The target is the protein component of ribonuclease P, the enzyme that trims precursor tRNAs, from Alphaproteobacteria. The site lies mainly on two of its helices, which mix hydrophobic and charged side chains, and the binder is a 122-residue nanobody. All structures and outcomes here are computed, and none has been measured.

Target sequence: MTADTEKTLIEVVRLRVRPQFIFVRGGRAERRKSLVVQARKRKGQRTGEAAAPHAGAGFTATKKIGNAVIRNRAKRRLREAARQLLPRLGQPGWDYVFIARQDTADIGWPGLLDDMESALISLAAD

Starting binder: QLQLVESGGGLVQPGGSLRLSCEASGFTVRNYRMGWYRQAPGKQRELVAFIFLAGITIYADSVKGRFTISRDNAKNTVYLQMNSLRPEDTAIYYCATSKGGGSFLEESYAYWGKGTPVTVSS

In silico complex, binder last:
């Protein structure tokens, strides 16, 4: 029985350039123990036009959370969690940035998924 | 009033199968994170399987590939399909829900069922 899979999955596209990250920083943020999630709705190309229906996903880790090995592990874990959650919980036309915190690299996998799910649900409530 | 009622436990031979059910009342299972836990005599309660709001599932390593958690929102019920049962699976199985964020450990769960016993006799 797969009743939870009835929802149509959205396409997720990577954010890759600094202006995309700066744009999302101007939106809302939800903080959890193992990450921060920022989100912002994109604008369409023309006035009144809806943005393209995919969700954008970007990933960052500052040097404050650790060395390059720790930062790369944190980002890999955030990417995998978002790959599992964002197609179902993301909003069409929105961009998201997932920011590593001190715990991101080492927190238990269920805890990271729980924090990300909770944040995405809160961001959708508005 | 939130209530969780487990059923489907019993005595089964090694290699057999059981399907546990957890019927919820007072809330909609679609809106809650749900999990199955078990406790053998003299041991701490442990997570067996968990289903997120998004429908993603996770399993304890000891049951991966043998147990499947699922949710039927129309029946307001969560299931645990247990295949290839072993004597080590003998325990009382509990359904639980997490309403808030945080850990999947026992102390973060808001509501627990009374449990349903499972015995796998060698």
């Amino acid at each position: 029985m797969t009743a939870d899979t009835e929802k149509t999955l959205i396409e997720v596209v990577r954010l890759r350039v600094r202006p995309q990250f700066i744009f999302v920083r101007g939106g809302r943020a939800e903080r959890r123990k193992s990450l921060v999630v920022q989100a912002r709705k994109r604008k369409g190309q023309r006035t009144g036009e809806a943005a393209a229906p995919h969700a954008g996903a970007g990933f960052t880790a500052t040097k404050k959370i650790g060395n390059a090995v720790i930062r790369n592990r944190a980002k890999r874990r955030l990417r995998e969690a978002a790959r599992q959650l964002l197609p179902r919980l993301g909003q069409p036309g929105w961009d998201y940035v997932f920011i590593a915190r001190q715990d991101t690299a080492d927190i238990g996998w269920p805890g990271l998924l729980d924090d990300m799910e909770s944040a995405l649900i809160s961001l959708a409530a508005d | 009033q939130l209530q969780l009622v487990e059923s489907g436990g019993g005595l089964v031979q090694p290699g057999g199968s059981l399907r546990l059910s957890c019927e919820a009342s007072g809330f909609t299972v679609r809106n809650y994170r749900m999990g199955w836990y078990r406790q053998a005599p003299g041991k701490q309660r442990e997570l067996v399987a968990f289903i997120f709001l998004a429908g993603i599932t996770i399993y304890a390593d000891s049951v991966k590939g043998r147990f499947t958690i699922s949710r039927d929102n129309a029946k307001n019920t969560v299931y645990l399909q247990m295949n290839s049962l072993r004597p080590e699976d003998t325990a009382i199985y509990y359904c639980a829900t997490s309403k808030g964020g945080g850990s999947f450990l026992e102390e973060s769960y808001a509501y627990w069922g009374k449990g349903t016993p499972v015995t796998v006799s060698s």

Numbering is sequential along each chain and follows no antibody scheme. Initially, the binder's CDR2 loop lies across both helices, while its CDR1 residue Arg33 forms salt bridges with target Asp114 and Glu117. Each trial edits the best binder so far, called the template.

Trial 1 changes alanine 54 to valine in CDR2 and serine 103 to tyrosine in CDR3. The outcome is a predicted gain in binding. Val54 loses a backbone hydrogen bond to target Arg88 but adds contact with target Leu85, and Tyr103 reaches target Asp115 as the pose shifts. Fuller hydrophobic packing may help, though neither edit is isolated. Both enter the template.

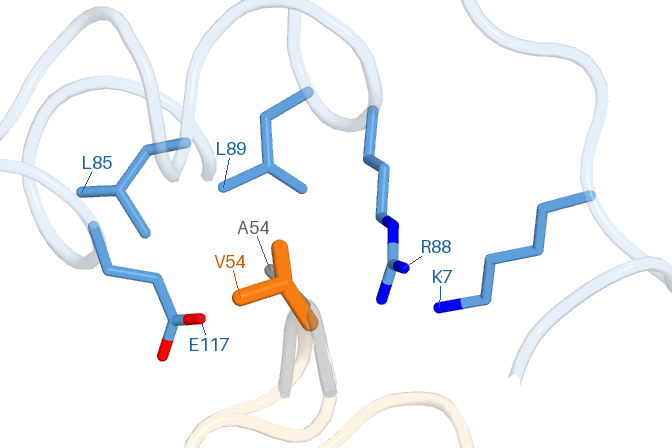
Alanine 54 to valine, with the old side chain gray, the new one orange, and target residues including Leu85, Arg88 and Leu89 blue. Here and below, any dashes link polar atoms that lie close in one sampled model; the text counts only contacts that most of the models share.

In trial 2, isoleucine 56 to valine appears highly detrimental to predicted binding. Ile56, in CDR2, rests against target Gln84, and without its terminal methyl group the binder cannot be placed reliably. That contact hardly explains so large an effect.

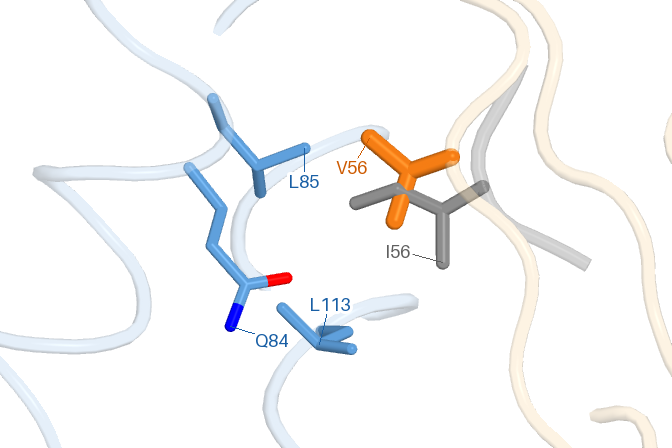
Isoleucine 56 to valine, with target Gln84, Leu85 and Leu113.

If arginine 33 to tryptophan is applied, as in trial 3, binding is expected to drop sharply. No dependable complex emerges, probably because a neutral indole cannot replace the arginine's salt bridges to target Asp114 and Glu117.

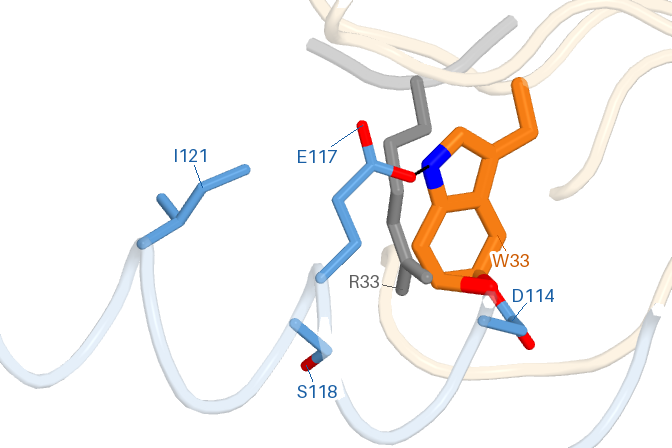
Arginine 33 to tryptophan, with target Asp114 and Glu117.

Introduced into the template in trial 4, leucine 53 to tyrosine produces a large loss in modelled binding. Leu53, in CDR2, lies against target Glu117 and Ile121 and makes a backbone hydrogen bond to the glutamate. The variant's placement is uncertain, suggesting that the ring is too bulky for this spot.

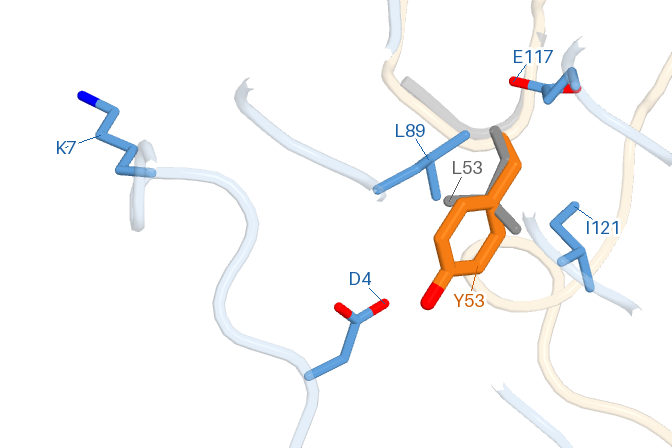
Leucine 53 to tyrosine, with target Leu89, Glu117 and Ile121.

Trial 5 combines leucine 53 to phenylalanine, valine 54 to isoleucine and tyrosine 103 to alanine. Predicted affinity turns out far lower, with no settled binding mode. The larger CDR2 side chains may crowd the target helices, while alanine is probably too short to reach target Asp115. Their effects cannot be separated.

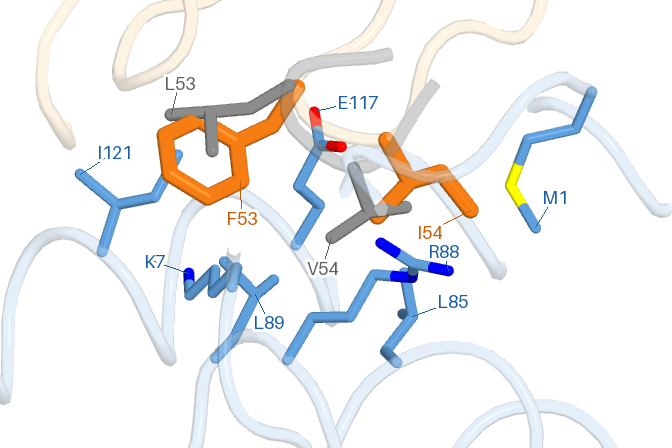
Leucine 53 to phenylalanine and valine 54 to isoleucine, with target Leu85, Leu89 and Ile121.

The outcome of trial 6, leucine 53 to valine, is a computed gain in binding. Val53 keeps the backbone hydrogen bond to target Glu117 and the packing against target Glu117 and Ile121. These unchanged contacts do not explain the gain, although a compact side chain may fit more easily. The edit is carried forward.

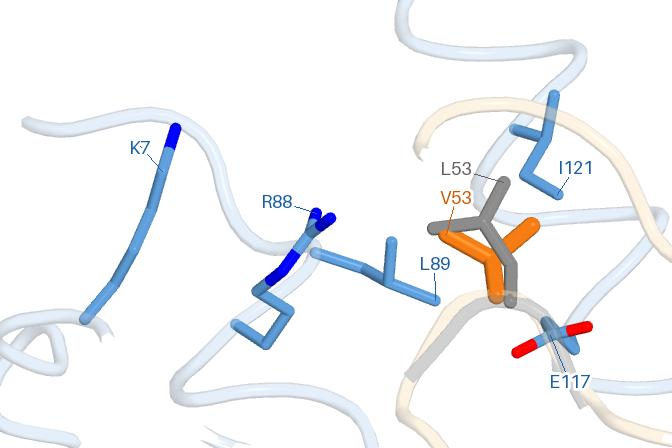
Leucine 53 to valine, with target Leu89, Glu117 and Ile121.

In trial 7, valine 54 to alanine together with isoleucine 56 to valine appears inconsequential for predicted binding. Ala54 gives up target Leu85 but regains the backbone hydrogen bond to target Arg88. Val56 keeps target Gln84 and loses target Met1 and Leu113. As the pose shifts, binder Arg71 meets target Asp4, and binder Arg33 loses its packing against target Glu117. These changes may cancel, and the contrast with trial 2 suggests that the cost of Val56 depends on its neighbours. The template stands.

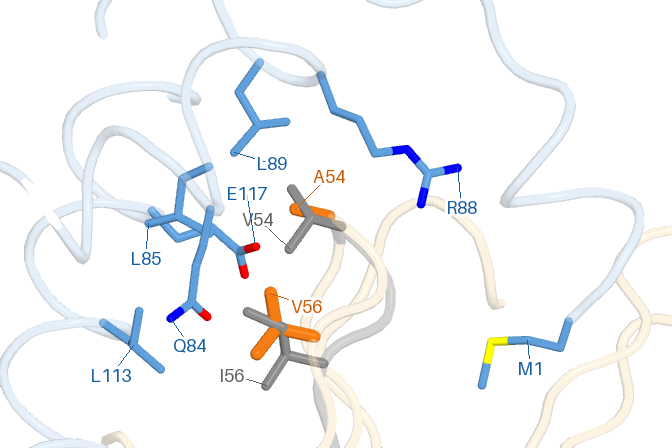
Valine 54 to alanine and isoleucine 56 to valine, with target Gln84, Leu85, Arg88 and Leu113.

Trial 8 takes isoleucine 58 to tyrosine, glycine 102 to arginine and tyrosine 103 to arginine. If these edits are applied, binding is predicted to go up. In CDR2, Tyr58 retains the contact with target Pro110. In CDR3, Arg102 only grazes target Ser118, while position 103 leaves target Pro110, Gly111 and Asp114 to lie against target Arg32 and form a salt bridge with target Asp115.

The pose shifts, bringing binder Arg33 against target Ser118 and binder Leu105 against target Pro110, and binder Gly101 gains a backbone hydrogen bond to target Arg32. Added positive charge plausibly suits this acidic helix, but no single edit can be credited. All three join the template.

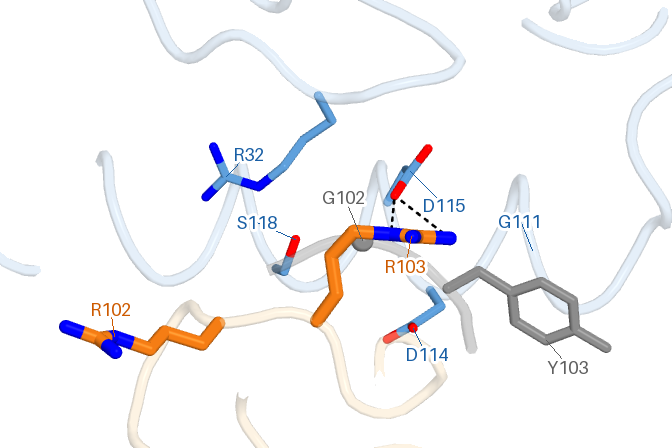
Glycine 102 to arginine and tyrosine 103 to arginine, with the old binder laid onto the new pose beside target Arg32, Asp115 and Ser118.

Introduced together in trial 9, valine 54 to tryptophan and tyrosine 58 to phenylalanine produce a steep loss in predicted binding. The binder finds no reliable position. Tryptophan may overfill the space valine occupies against target Leu85, Arg88 and Leu89, though removing the hydroxyl from the ring beside target Pro110 could also matter.

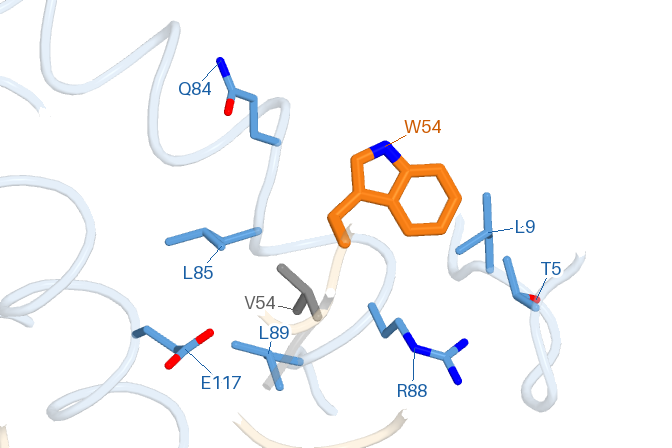
Valine 54 to tryptophan, with target Leu85, Arg88 and Leu89.

In trial 10, computed affinity following phenylalanine 52 to tyrosine and arginine 102 to aspartate turns out much lower. The complex is too uncertain to show new contacts. The first edit adds a polar group to a CDR2 ring seated on target Leu113, Asp114 and Glu117, and the second puts negative charge near the acidic helix. Either could be unfavorable.

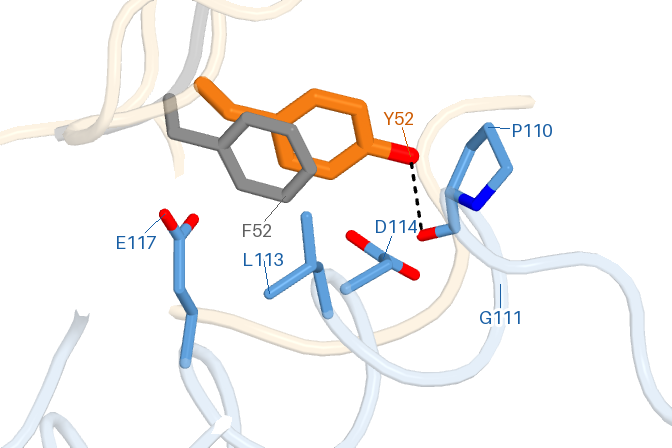
Phenylalanine 52 to tyrosine, with target Pro110, Gly111, Leu113 and Asp114.

Trial 11 makes the edit phenylalanine 52 to tyrosine alone. The outcome is a large predicted loss of binding. Tyr52 keeps the ring's contacts and adds a hydrogen bond to the backbone of target Pro110, while binder Arg33 parts from target Ser118. The new bond may not repay the cost of burying a hydroxyl. This edit could account for trial 10, leaving the aspartate's effect unknown.

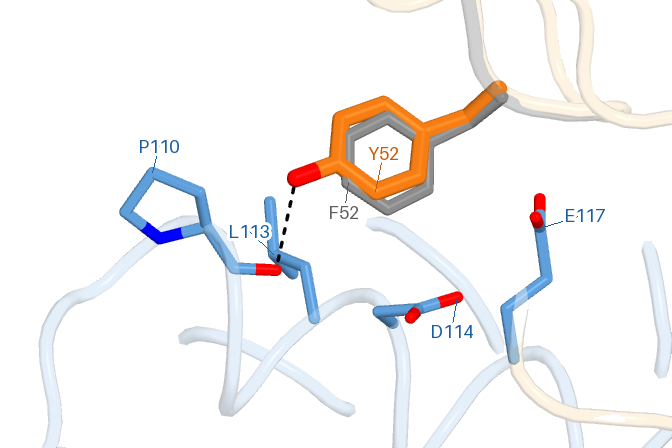
Phenylalanine 52 to tyrosine, with target Pro110, Leu113, Asp114 and Glu117.

In trial 12, arginine 30 to leucine with valine 54 to histidine appears very damaging to modelled binding. The template's Arg30, in CDR1, touches target Glu6, and leucine removes a complementary charge there. Histidine brings a polar ring to the position facing target Leu85 and Leu89. With no trustworthy pose, both explanations remain open.

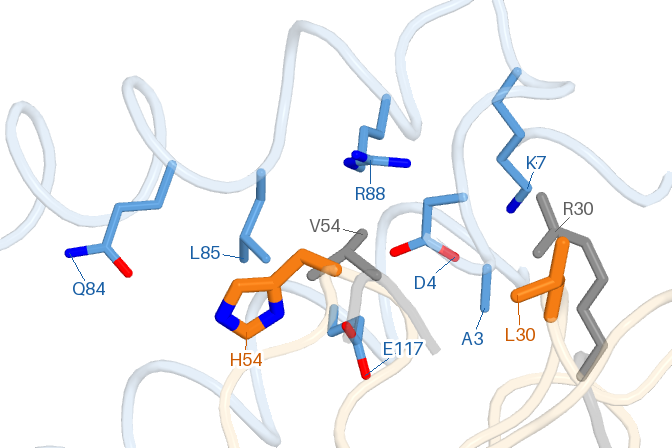
Arginine 30 to leucine and valine 54 to histidine, with target Asp4, Leu85 and Arg88.

If phenylalanine 52 to valine is applied, as in trial 13, binding is expected to fall greatly. Val52 still touches target Glu117 but no longer reaches target Leu113 or Asp114. Taken with trial 11, this suggests that the position needs both the reach of a ring and a nonpolar tip.

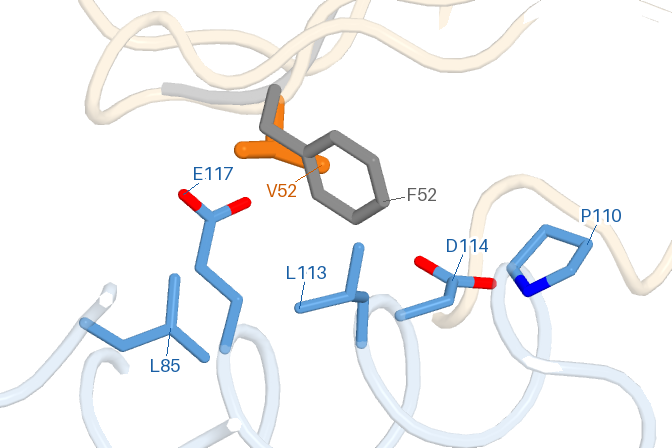
Phenylalanine 52 to valine, with target Leu113, Asp114 and Glu117.

Introduced into the template in trial 14, valine 53 to arginine, glycine 100 to serine and arginine 103 to serine produce a major loss in computed binding. The binder's placement becomes unclear. Arginine may be too long for the valine's seat against target Glu117 and Ile121, and Ser103 cannot form the salt bridge to target Asp115. Binder Gly100 only brushes the target, but replacing it could restrict CDR3.

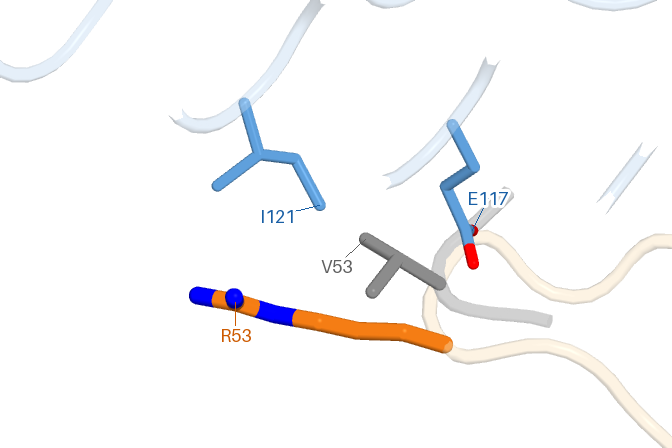
Valine 53 to arginine, with target Glu117 and Ile121.

Trial 15 changes asparagine 31 to phenylalanine, valine 54 to leucine and phenylalanine 104 to tyrosine. Predicted affinity turns out far lower, and the complex is poorly defined. In the template, Asn31 in CDR1 has no steady target contact, and Phe104 in CDR3 makes a backbone hydrogen bond to target Asp114. Crowding by Leu54 would fit the other enlargements at that position, but each came with further edits.

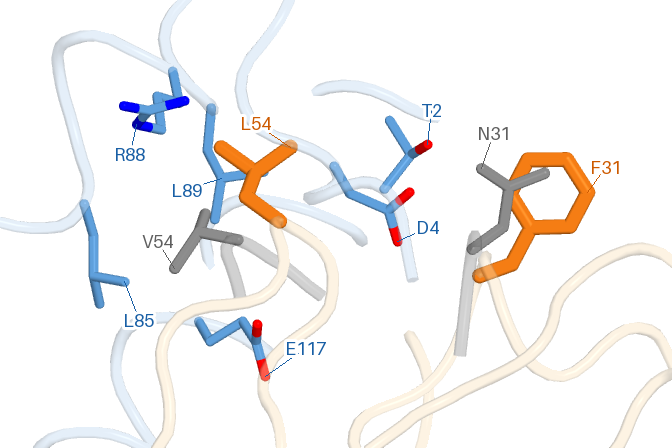
Asparagine 31 to phenylalanine and valine 54 to leucine, with target Asp4, Leu85 and Leu89.

The best design is the template from trial 8, which is predicted to bind far better than the starting binder and has a confidently modelled interface. It carries Val53, Val54, Tyr58, Arg102 and Arg103.

Final binder: QLQLVESGGGLVQPGGSLRLSCEASGFTVRNYRMGWYRQAPGKQRELVAFIFVVGITYYADSVKGRFTISRDNAKNTVYLQMNSLRPEDTAIYYCATSKGGRRFLEESYAYWGKGTPVTVSS

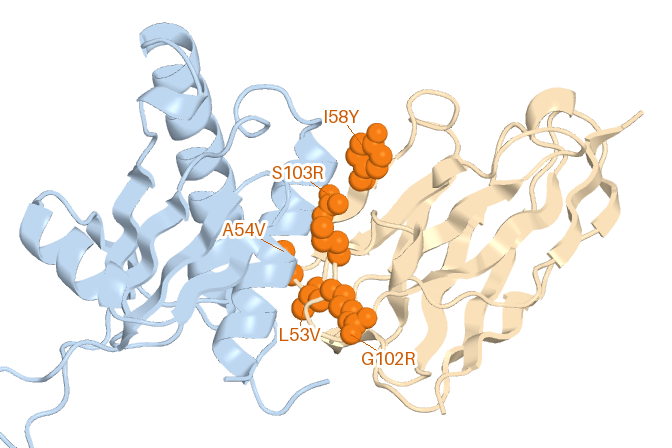
The final complex, with the target pale blue, the binder pale orange and side chains that differ from the start as orange spheres.

Against this target, the predictions favor a closely fitted, hydrophobic CDR2: phenylalanine at binder position 52 over target Leu113, valine at 53 against target Ile121, and a small residue such as valine at 54 against target Leu85 and Leu89. Backbone hydrogen bonds tie this loop to target Glu117 and CDR3 to target Asp114. The predictions also favor positive charge facing the acidic helix, with binder Arg33 pairing with target Asp114 and Glu117 and, on less direct evidence, binder Arg103 with target Asp115.

The binder edits they most clearly disfavor are tryptophan at 33, tyrosine or valine at 52, and tyrosine at 53. Shortening Ile56 carries a risk that seems to depend on context, and side chains larger than valine at 54 are suspect, although they are tested only in combination.